Point mutations in a nanobody against aromatic-L-amino-acid decarboxylase

The target is aromatic-L-amino-acid decarboxylase, represented by this sequence: MYGVSGLQEYIRKHVRIAHEFKDLVLQDDRFEICADVILGLVCFRLKGSNELNEVLLQNINDARKIHLVPCHLRGKFVLRFAICARTVESSHIQFAWKNITTMASVLLKTEKQSTD

The starting nanobody is: EVQLLESGGGEVQPGGSLRLSCAASGFSSRLSAYSWYRQAPGKQREWVSVILLRNYTKYAESVKGRFTISRDNAKNTLYLQMSSLRAEDTAVYYCAKGPIPLFLPPKGGPAYWGQGTLVTVKP

The two are predicted to dock like this:
């Protein structure tokens, strides 16, 4: 049995999880939030080049722990997290974020390495 | 513009060898990787091999130990040395460039593709 109350709880959960994700992003100063969090939408990026963010996005989605959608804001490549699955939980976003930060560390190290 | 042109395909007997070449134009980024893919008749295109900076290489299990990917930076040319060829290696082979894959086999595809070169291993 669900109705208006069930839909309201569903929406509140997604807003809460979006703010939890935003807070995770803000805890890592290598990343930045690129737009206000509205409902279940978080726009963020890794500080650095557009290519860095393009490579990060493809690897995040290839890992299949979370799916992000690209967009451009004022010439910057931005990653969008939109909560659209009813089964998303705080543990899912925490696990996904750990994977994202690990991948970011590898890519930042790779970008900084001198060539032979 | 990124351009990729494969060559070196042909017919070969089982157990034989071929070397494929891929002439690449343009800039190489530390965050980019060059790879070989192949597509057998009636099948999906599949990843074969990737080469990263400092000749770090990885291979699909089906070709490991038989194929060697390499790169000549001075000539801006990618190679695939194929040996111990089998009938199931018959395919169009594609050179490709795209983001470094941190997971293999890559799920996302490269951004740039060559036209392909046919390798036929006679039964």
């Amino acid at each position: 049995m669900y109705g208006v109350s069930g839909l309201q709880e569903y929406i509140r959960k997604h807003v809460r999880i979006a703010h939890e994700f935003k807070d995770l992003v803000l805890q890592d100063d290598r990343f930045e939030i690129c737009a206000d969090v509205i409902l279940g939408l978080v726009c963020f990026r890794l500080k650095g080049s557009n290519e860095l963010n393009e490579v990060l996005l493809q690897n995040i989605n290839d890992a299949r722990k979370i799916h992000l959608v690209p967009c451009h804001l004022r010439g910057k490549f931005v990653l969008r997290f939109a909560i659209c699955a009813r089964t998303v939980e705080s543990s899912h976003i925490q696990f996904a974020w750990k994977n994202i930060t690990t991948m970011a560390s590898v890519l930042l190290k790779t970008e900084k390495q001198s060539t032979d | 513009e990124v351009q990729l042109l494969e060559s070196g395909g042909g017919e070969v007997q089982p157990g034989g060898s071929l070397r494929l070449s891929c002439a690449a134009s343009g800039f190489s980024s530390r965050l980019s990787a060059y790879s070989w893919y192949r597509q057998a008749p009636g099948k999906q295109r599949e990843w074969v091999s990737v080469i990263l900076l400092r000749n770090y290489t990885k291979y699909a299990e089906s070709v490991k130990g038989r194929f060697t990917i390499s790169r000549d930076n001075a000539k801006n040319t990618l190679y695939l040395q194929m040996s111990s060829l089998r009938a199931e290696d018959t395919a169009v082979y594609y050179c490709a460039k795209g983001p470094i894959p941190l997971f293999l086999p890559p799920k996302g595809g490269p951004a740039y593709w060559g036209q392909g070169t046919l390798v036929t291993v006679k039964p």

All structures and changes in binding described here are computed predictions, not laboratory measurements.

The first variant carries Gly109Ala in the nanobody's CDR3, where the glycine only grazes target Gln58. It comes out behind in the prediction, so the starting design remains the baseline, the best design so far and the one each mutation is made in. The model finds no reliable binding pose for the variant. So faint a contact does not explain this, though the loop may need glycine's flexibility.

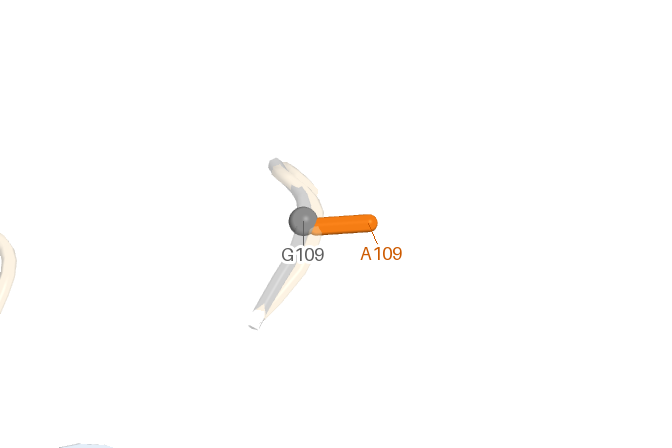
Gly109Ala is overlaid on the baseline pose with the old side chain gray and the new one orange, and no target residue (blue in the close-ups) is near enough to draw. Here and below, any dashes link polar atoms that lie close in one sampled model; some don't hold up in repeat predictions, and the text doesn't count them.

Arg30Tyr changes a CDR1 arginine that hydrogen bonds to the backbone of target Glu111 and Gln113 and rests against the latter. The mutation is predicted to diminish binding and is dropped. No dependable pose emerges, perhaps because a rigid ring cannot reach the target backbone as a long, flexible arginine does.

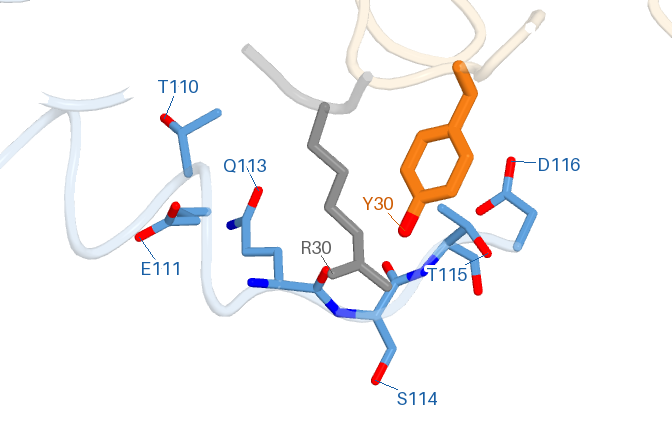
Arg30Tyr is overlaid on the baseline pose near target Glu111, Gln113 and Ser114.

In CDR3, Pro101Arg replaces a proline that just brushes target Asn59. The result is a large predicted gain, and this variant becomes the baseline. Arg101 forms a salt bridge with target Asp62. Nearby, binder Ile100 gains packing against target Leu107 and Thr110, while binder Pro99 loses target Val55 and Gln58, and binder Leu102 loses target Leu107. The charge pair is the likely cause, although freeing the backbone from proline may also help the loop settle.

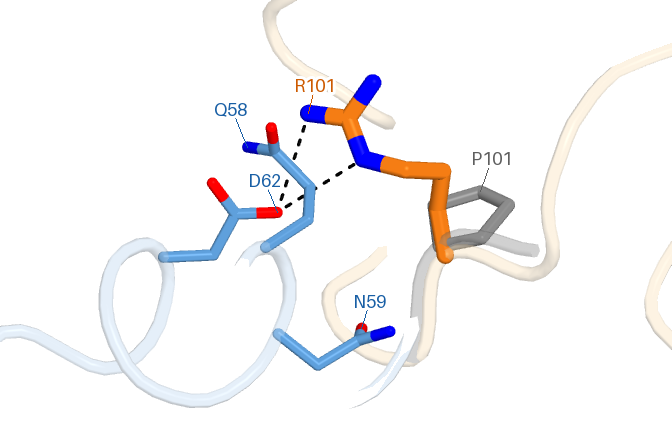
Pro101Arg is shown with target Gln58, Asn59 and Asp62.

Arg101Thr exchanges the arginine that now pairs with target Asp62 for a small polar residue. The calculation strongly disfavors it, and arginine stays. The variant cannot be placed on the target with confidence, which fits threonine being too short and lacking the charge for a salt bridge.

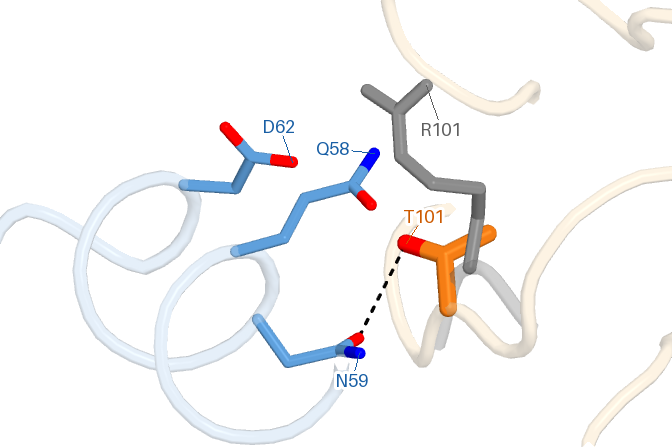
Arg101Thr appears beside target Gln58, Asn59 and Asp62.

Ile100Met alters the neighboring CDR3 residue, whose side chain lies against target Leu107 and Thr110 while its backbone hydrogen bonds to target Asn59. By the model, this variant is much less likely to bind, and it is set aside. Methionine keeps the hydrogen bond and the Thr110 contact but loses Leu107. Isoleucine's branched shape probably fits this helix surface better than a flexible chain of similar size.

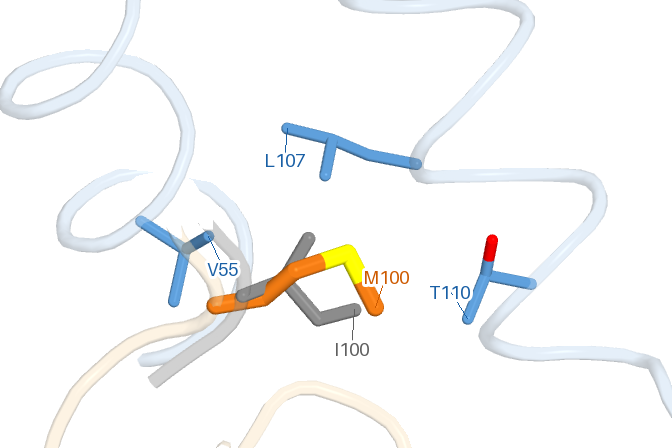
Ile100Met is shown with target Val55, Leu107 and Thr110.

Phe103Arg puts a positive charge in place of a CDR3 ring that sits against target Asp62 and Ala63. It falls far behind in the prediction and is not kept. The model offers no trustworthy pose. Even beside an acidic residue, this spot seems to call for nonpolar packing more than another charge.

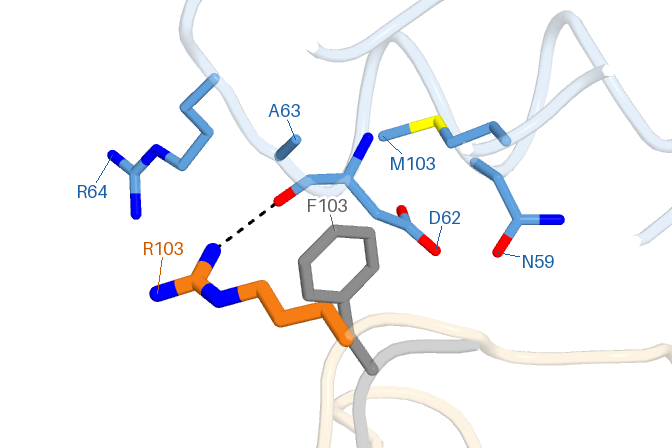
Phe103Arg appears with target Asp62, Ala63, Arg64 and Met103.

In CDR2, Leu53Val shortens a side chain that touches target Thr110. Predicted binding is essentially unchanged, so the baseline keeps leucine. Valine contacts target Gln113 instead, and binder Arg30 gains a backbone hydrogen bond to target Ser114. The exchanged contacts appear to be of about equal worth.

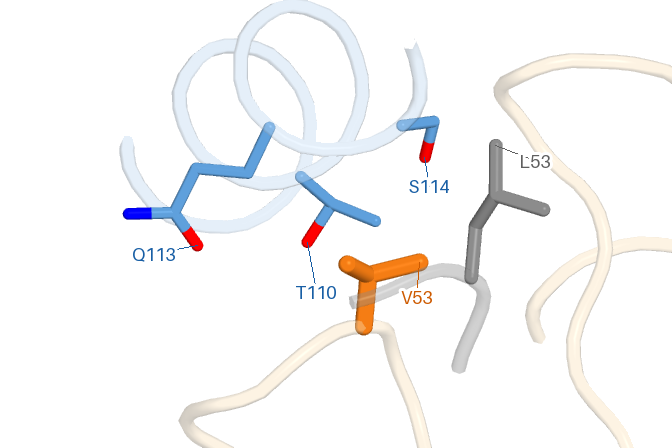
Leu53Val is shown with target Thr110, Gln113 and Ser114.

Leu31Met changes a CDR1 leucine nestled against target Glu51, Leu52 and Glu111. The variant comes out about level in the prediction and is not carried forward. Methionine holds those contacts and also reaches target Val55 and Leu107. The added packing may be offset by the cost of ordering a more flexible side chain.

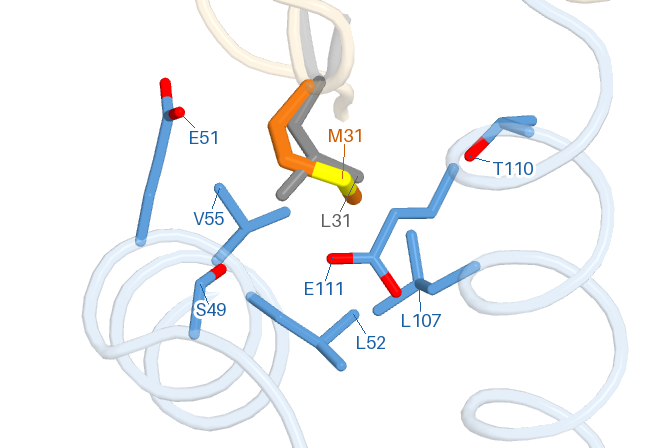
Leu31Met appears among target Glu51, Leu52, Val55, Leu107 and Glu111.

Gly108Asp adds a negative charge at a CDR3 position with no consistent target contact in the baseline. It is predicted to boost binding and joins Arg101 in the new baseline. The aspartate makes no lasting contact either, so the contacts do not explain the gain. An effect on loop shape is one possibility.

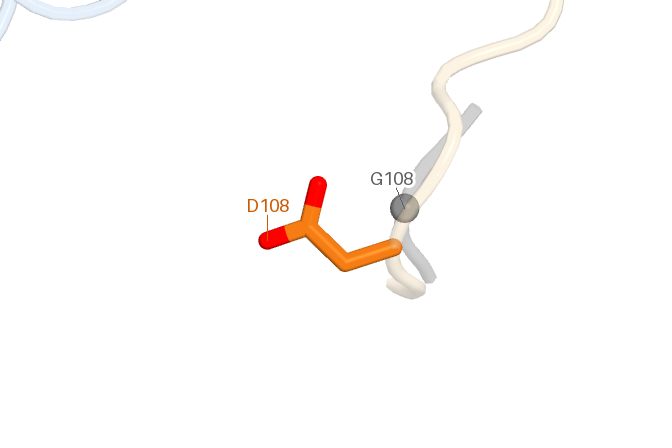
Gly108Asp is shown with no target residue close enough to draw.

Leu31Gly removes the CDR1 side chain that meets target Glu51, Leu52 and Glu111. A large predicted loss follows, and leucine is retained. The nanobody no longer has a convincing pose. Glycine presumably leaves a gap where leucine or methionine supplies nonpolar bulk, and it may loosen the loop too.

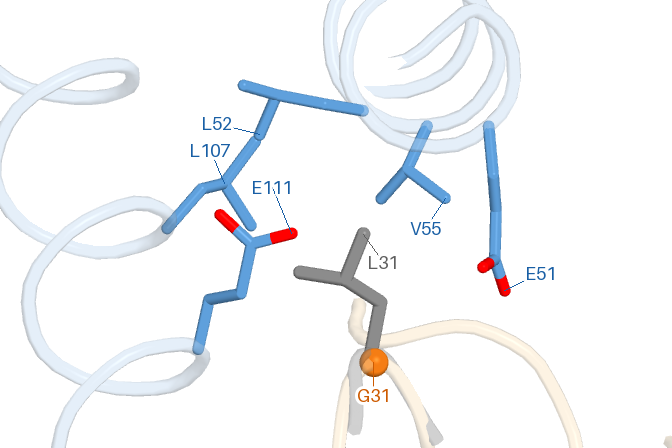
Leu31Gly is overlaid on the baseline pose near target Glu51, Leu52 and Glu111.

With Ile100Trp, a large aromatic group replaces the isoleucine that contacts target Leu107 and Thr110 and bonds through its backbone to target Asn59. The mutation is heavily disfavored by the calculation and is discarded. No reliable pose is found, possibly because tryptophan is too bulky. Together with the methionine result, this suggests that shape matters here as well as hydrophobicity.

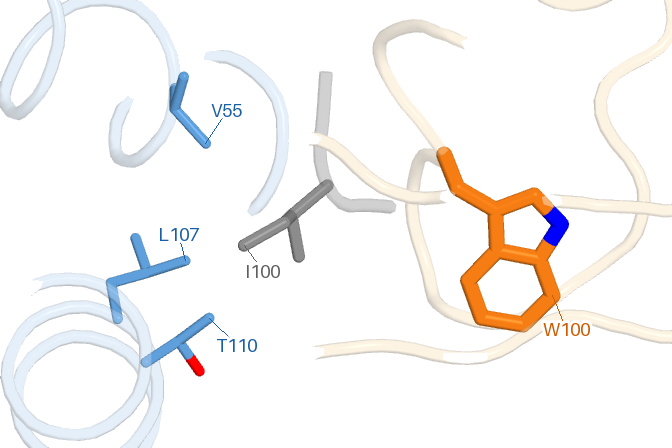
Ile100Trp is overlaid on the baseline pose near target Val55, Leu107 and Thr110.

Arg30His returns to the CDR1 arginine, which in the current baseline lies along target Glu111 and Thr115 and makes a backbone hydrogen bond to target Ser114. The variant is less likely to bind, by the model, so arginine remains. Histidine touches and hydrogen bonds to Ser114 but gives up the other contacts, and binder Leu31 also loses target Glu111. Like tyrosine, histidine may lack the reach and positive charge that suit this acidic stretch.

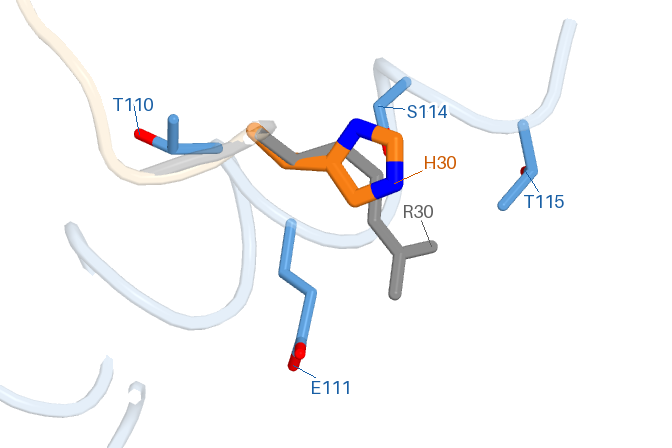
Arg30His is shown with target Thr110, Glu111, Ser114 and Thr115.

Thr57Ile swaps a CDR2 threonine that has no persistent target contact for a more hydrophobic residue. The prediction hardly moves, and the baseline stands. Isoleucine also makes no stable contact, which probably explains the indifference.

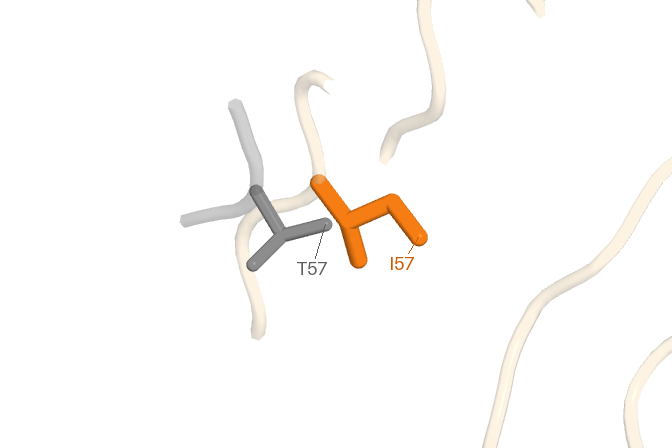
Thr57Ile is shown with no target residue near enough to include.

Leu31Phe brings an aromatic ring to the CDR1 position that rests on target Glu51, Leu52 and Glu111. It is predicted to diminish binding sharply and is dropped. Phenylalanine keeps these partners and adds target Val55, so lost contacts are not the explanation. A rigid ring may fit awkwardly where leucine and methionine can adapt, a reminder that touching more residues need not help.

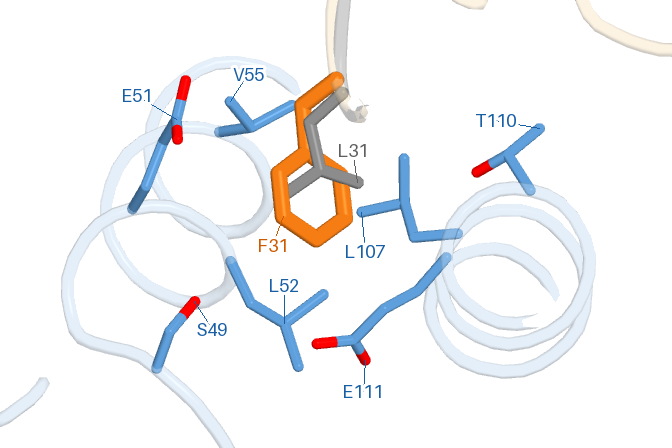
Leu31Phe appears among target Glu51, Leu52, Val55 and Glu111.

Lys107Trp replaces a CDR3 lysine whose positive charge sits close to that of target Arg64. The variant comes out far behind in the prediction, and lysine stays. Although a possible repulsion is gone, the model cannot settle on a pose. The contacts leave this unexplained, but tryptophan's bulk might disturb the loop.

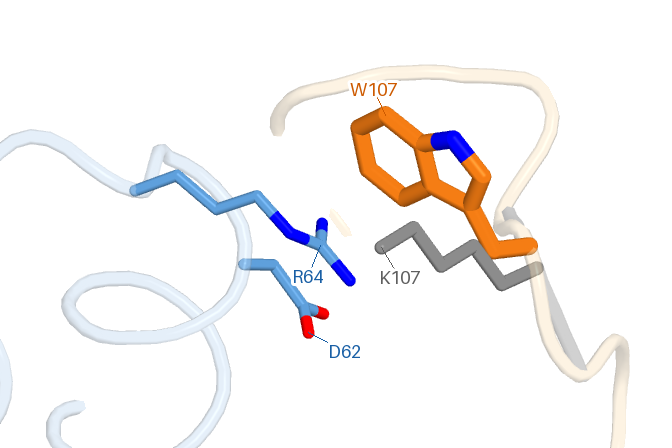
Lys107Trp is shown with target Asp62 and Arg64.

Phe103Gln substitutes a neutral polar side chain for the CDR3 ring, which now contacts target Asp62, Ala63 and Met103. The predicted loss is large, leaving the baseline as it is. The variant has no well-defined pose. Since neither glutamine nor arginine can stand in, the ring's broad nonpolar face is probably what counts.

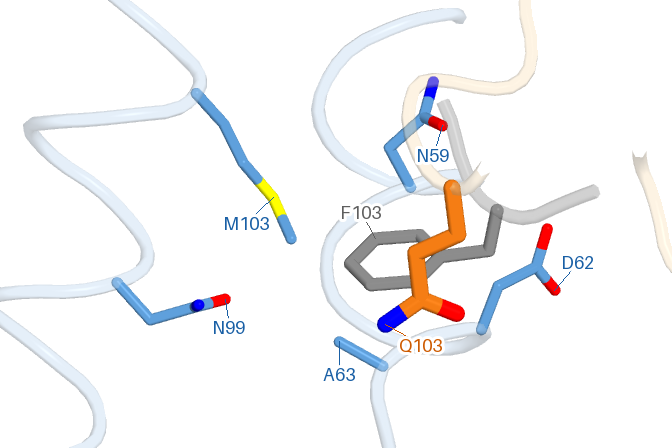
Phe103Gln appears with target Asn59, Asp62, Ala63 and Met103.

Leu53Ser places a small hydroxyl-bearing residue in CDR2, where leucine currently leans on target Thr110 and Gln113. The calculation favors it, and it enters the baseline alongside Arg101 and Asp108. Serine trades the packing for a hydrogen bond to Gln113. Valine's neutral result suggests that a polar partner for this glutamine matters more than simply trimming the side chain.

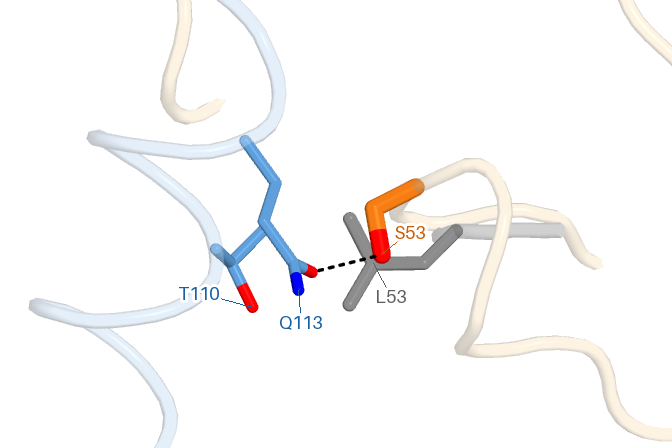
Leu53Ser is shown with target Thr110 and Gln113.

Arg101Ser shortens the CDR3 residue that lies against target Gln58 and forms the salt bridge with target Asp62. By the model, the variant is far less likely to bind, so arginine is kept. Serine only skims target Asn59, and a new contact between binder Lys107 and target Asp62 does not compensate. As with threonine, losing the charge pair is the likely reason.

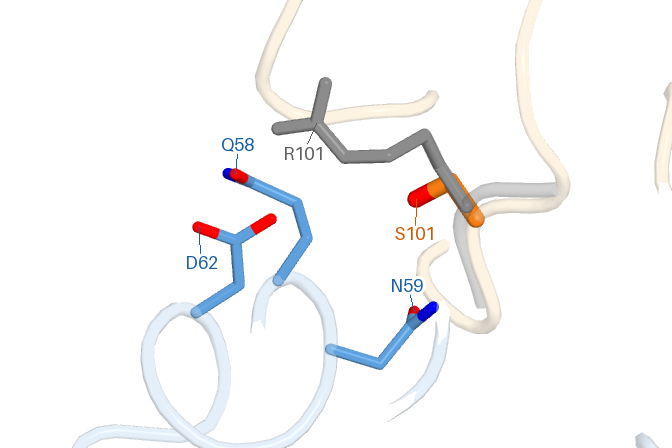
Arg101Ser appears beside target Gln58, Asn59 and Asp62.

The best design overall combines Leu53Ser, Pro101Arg and Gly108Asp. It comes out far ahead of the starting nanobody in the prediction, and its interface is modelled with confidence. Its sequence is: EVQLLESGGGEVQPGGSLRLSCAASGFSSRLSAYSWYRQAPGKQREWVSVILSRNYTKYAESVKGRFTISRDNAKNTLYLQMSSLRAEDTAVYYCAKGPIRLFLPPKDGPAYWGQGTLVTVKP

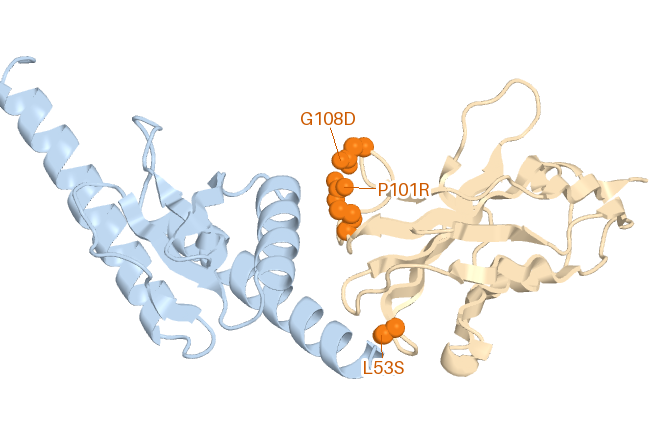
The whole final complex is shown with the target pale blue, the binder pale orange and the side chains that differ from the start as orange spheres.

Against this target, the predictions favor a binder whose CDR3 combines a salt bridge with closely fitted nonpolar packing. Binder position 101 does best with arginine, which reaches target Asp62. Position 100 prefers branched isoleucine against target Leu107 and Thr110, and position 103 prefers phenylalanine over target Asp62 and Ala63. The backbones of binder Ile100 and Leu102 both hydrogen bond to target Asn59 in the model, though no variant tests Leu102.

In CDR1, the predictions favor arginine at position 30 and a medium-sized nonpolar residue, leucine or methionine, at position 31. In CDR2, they favor serine at position 53 as a hydrogen bond partner for target Gln113, while position 57 accepts threonine or isoleucine. Binder Lys107, Asp108 and Gly109 are each preferred to the alternative tried, for reasons the contacts do not reveal.

The changes to avoid, by the model, are short uncharged residues at binder position 101, polar ones at 103, methionine or tryptophan at 100, rings at 30, and either glycine or phenylalanine at 31. Across these variants, a side chain's fit and chemistry are a better guide to predicted binding than how many target residues it touches.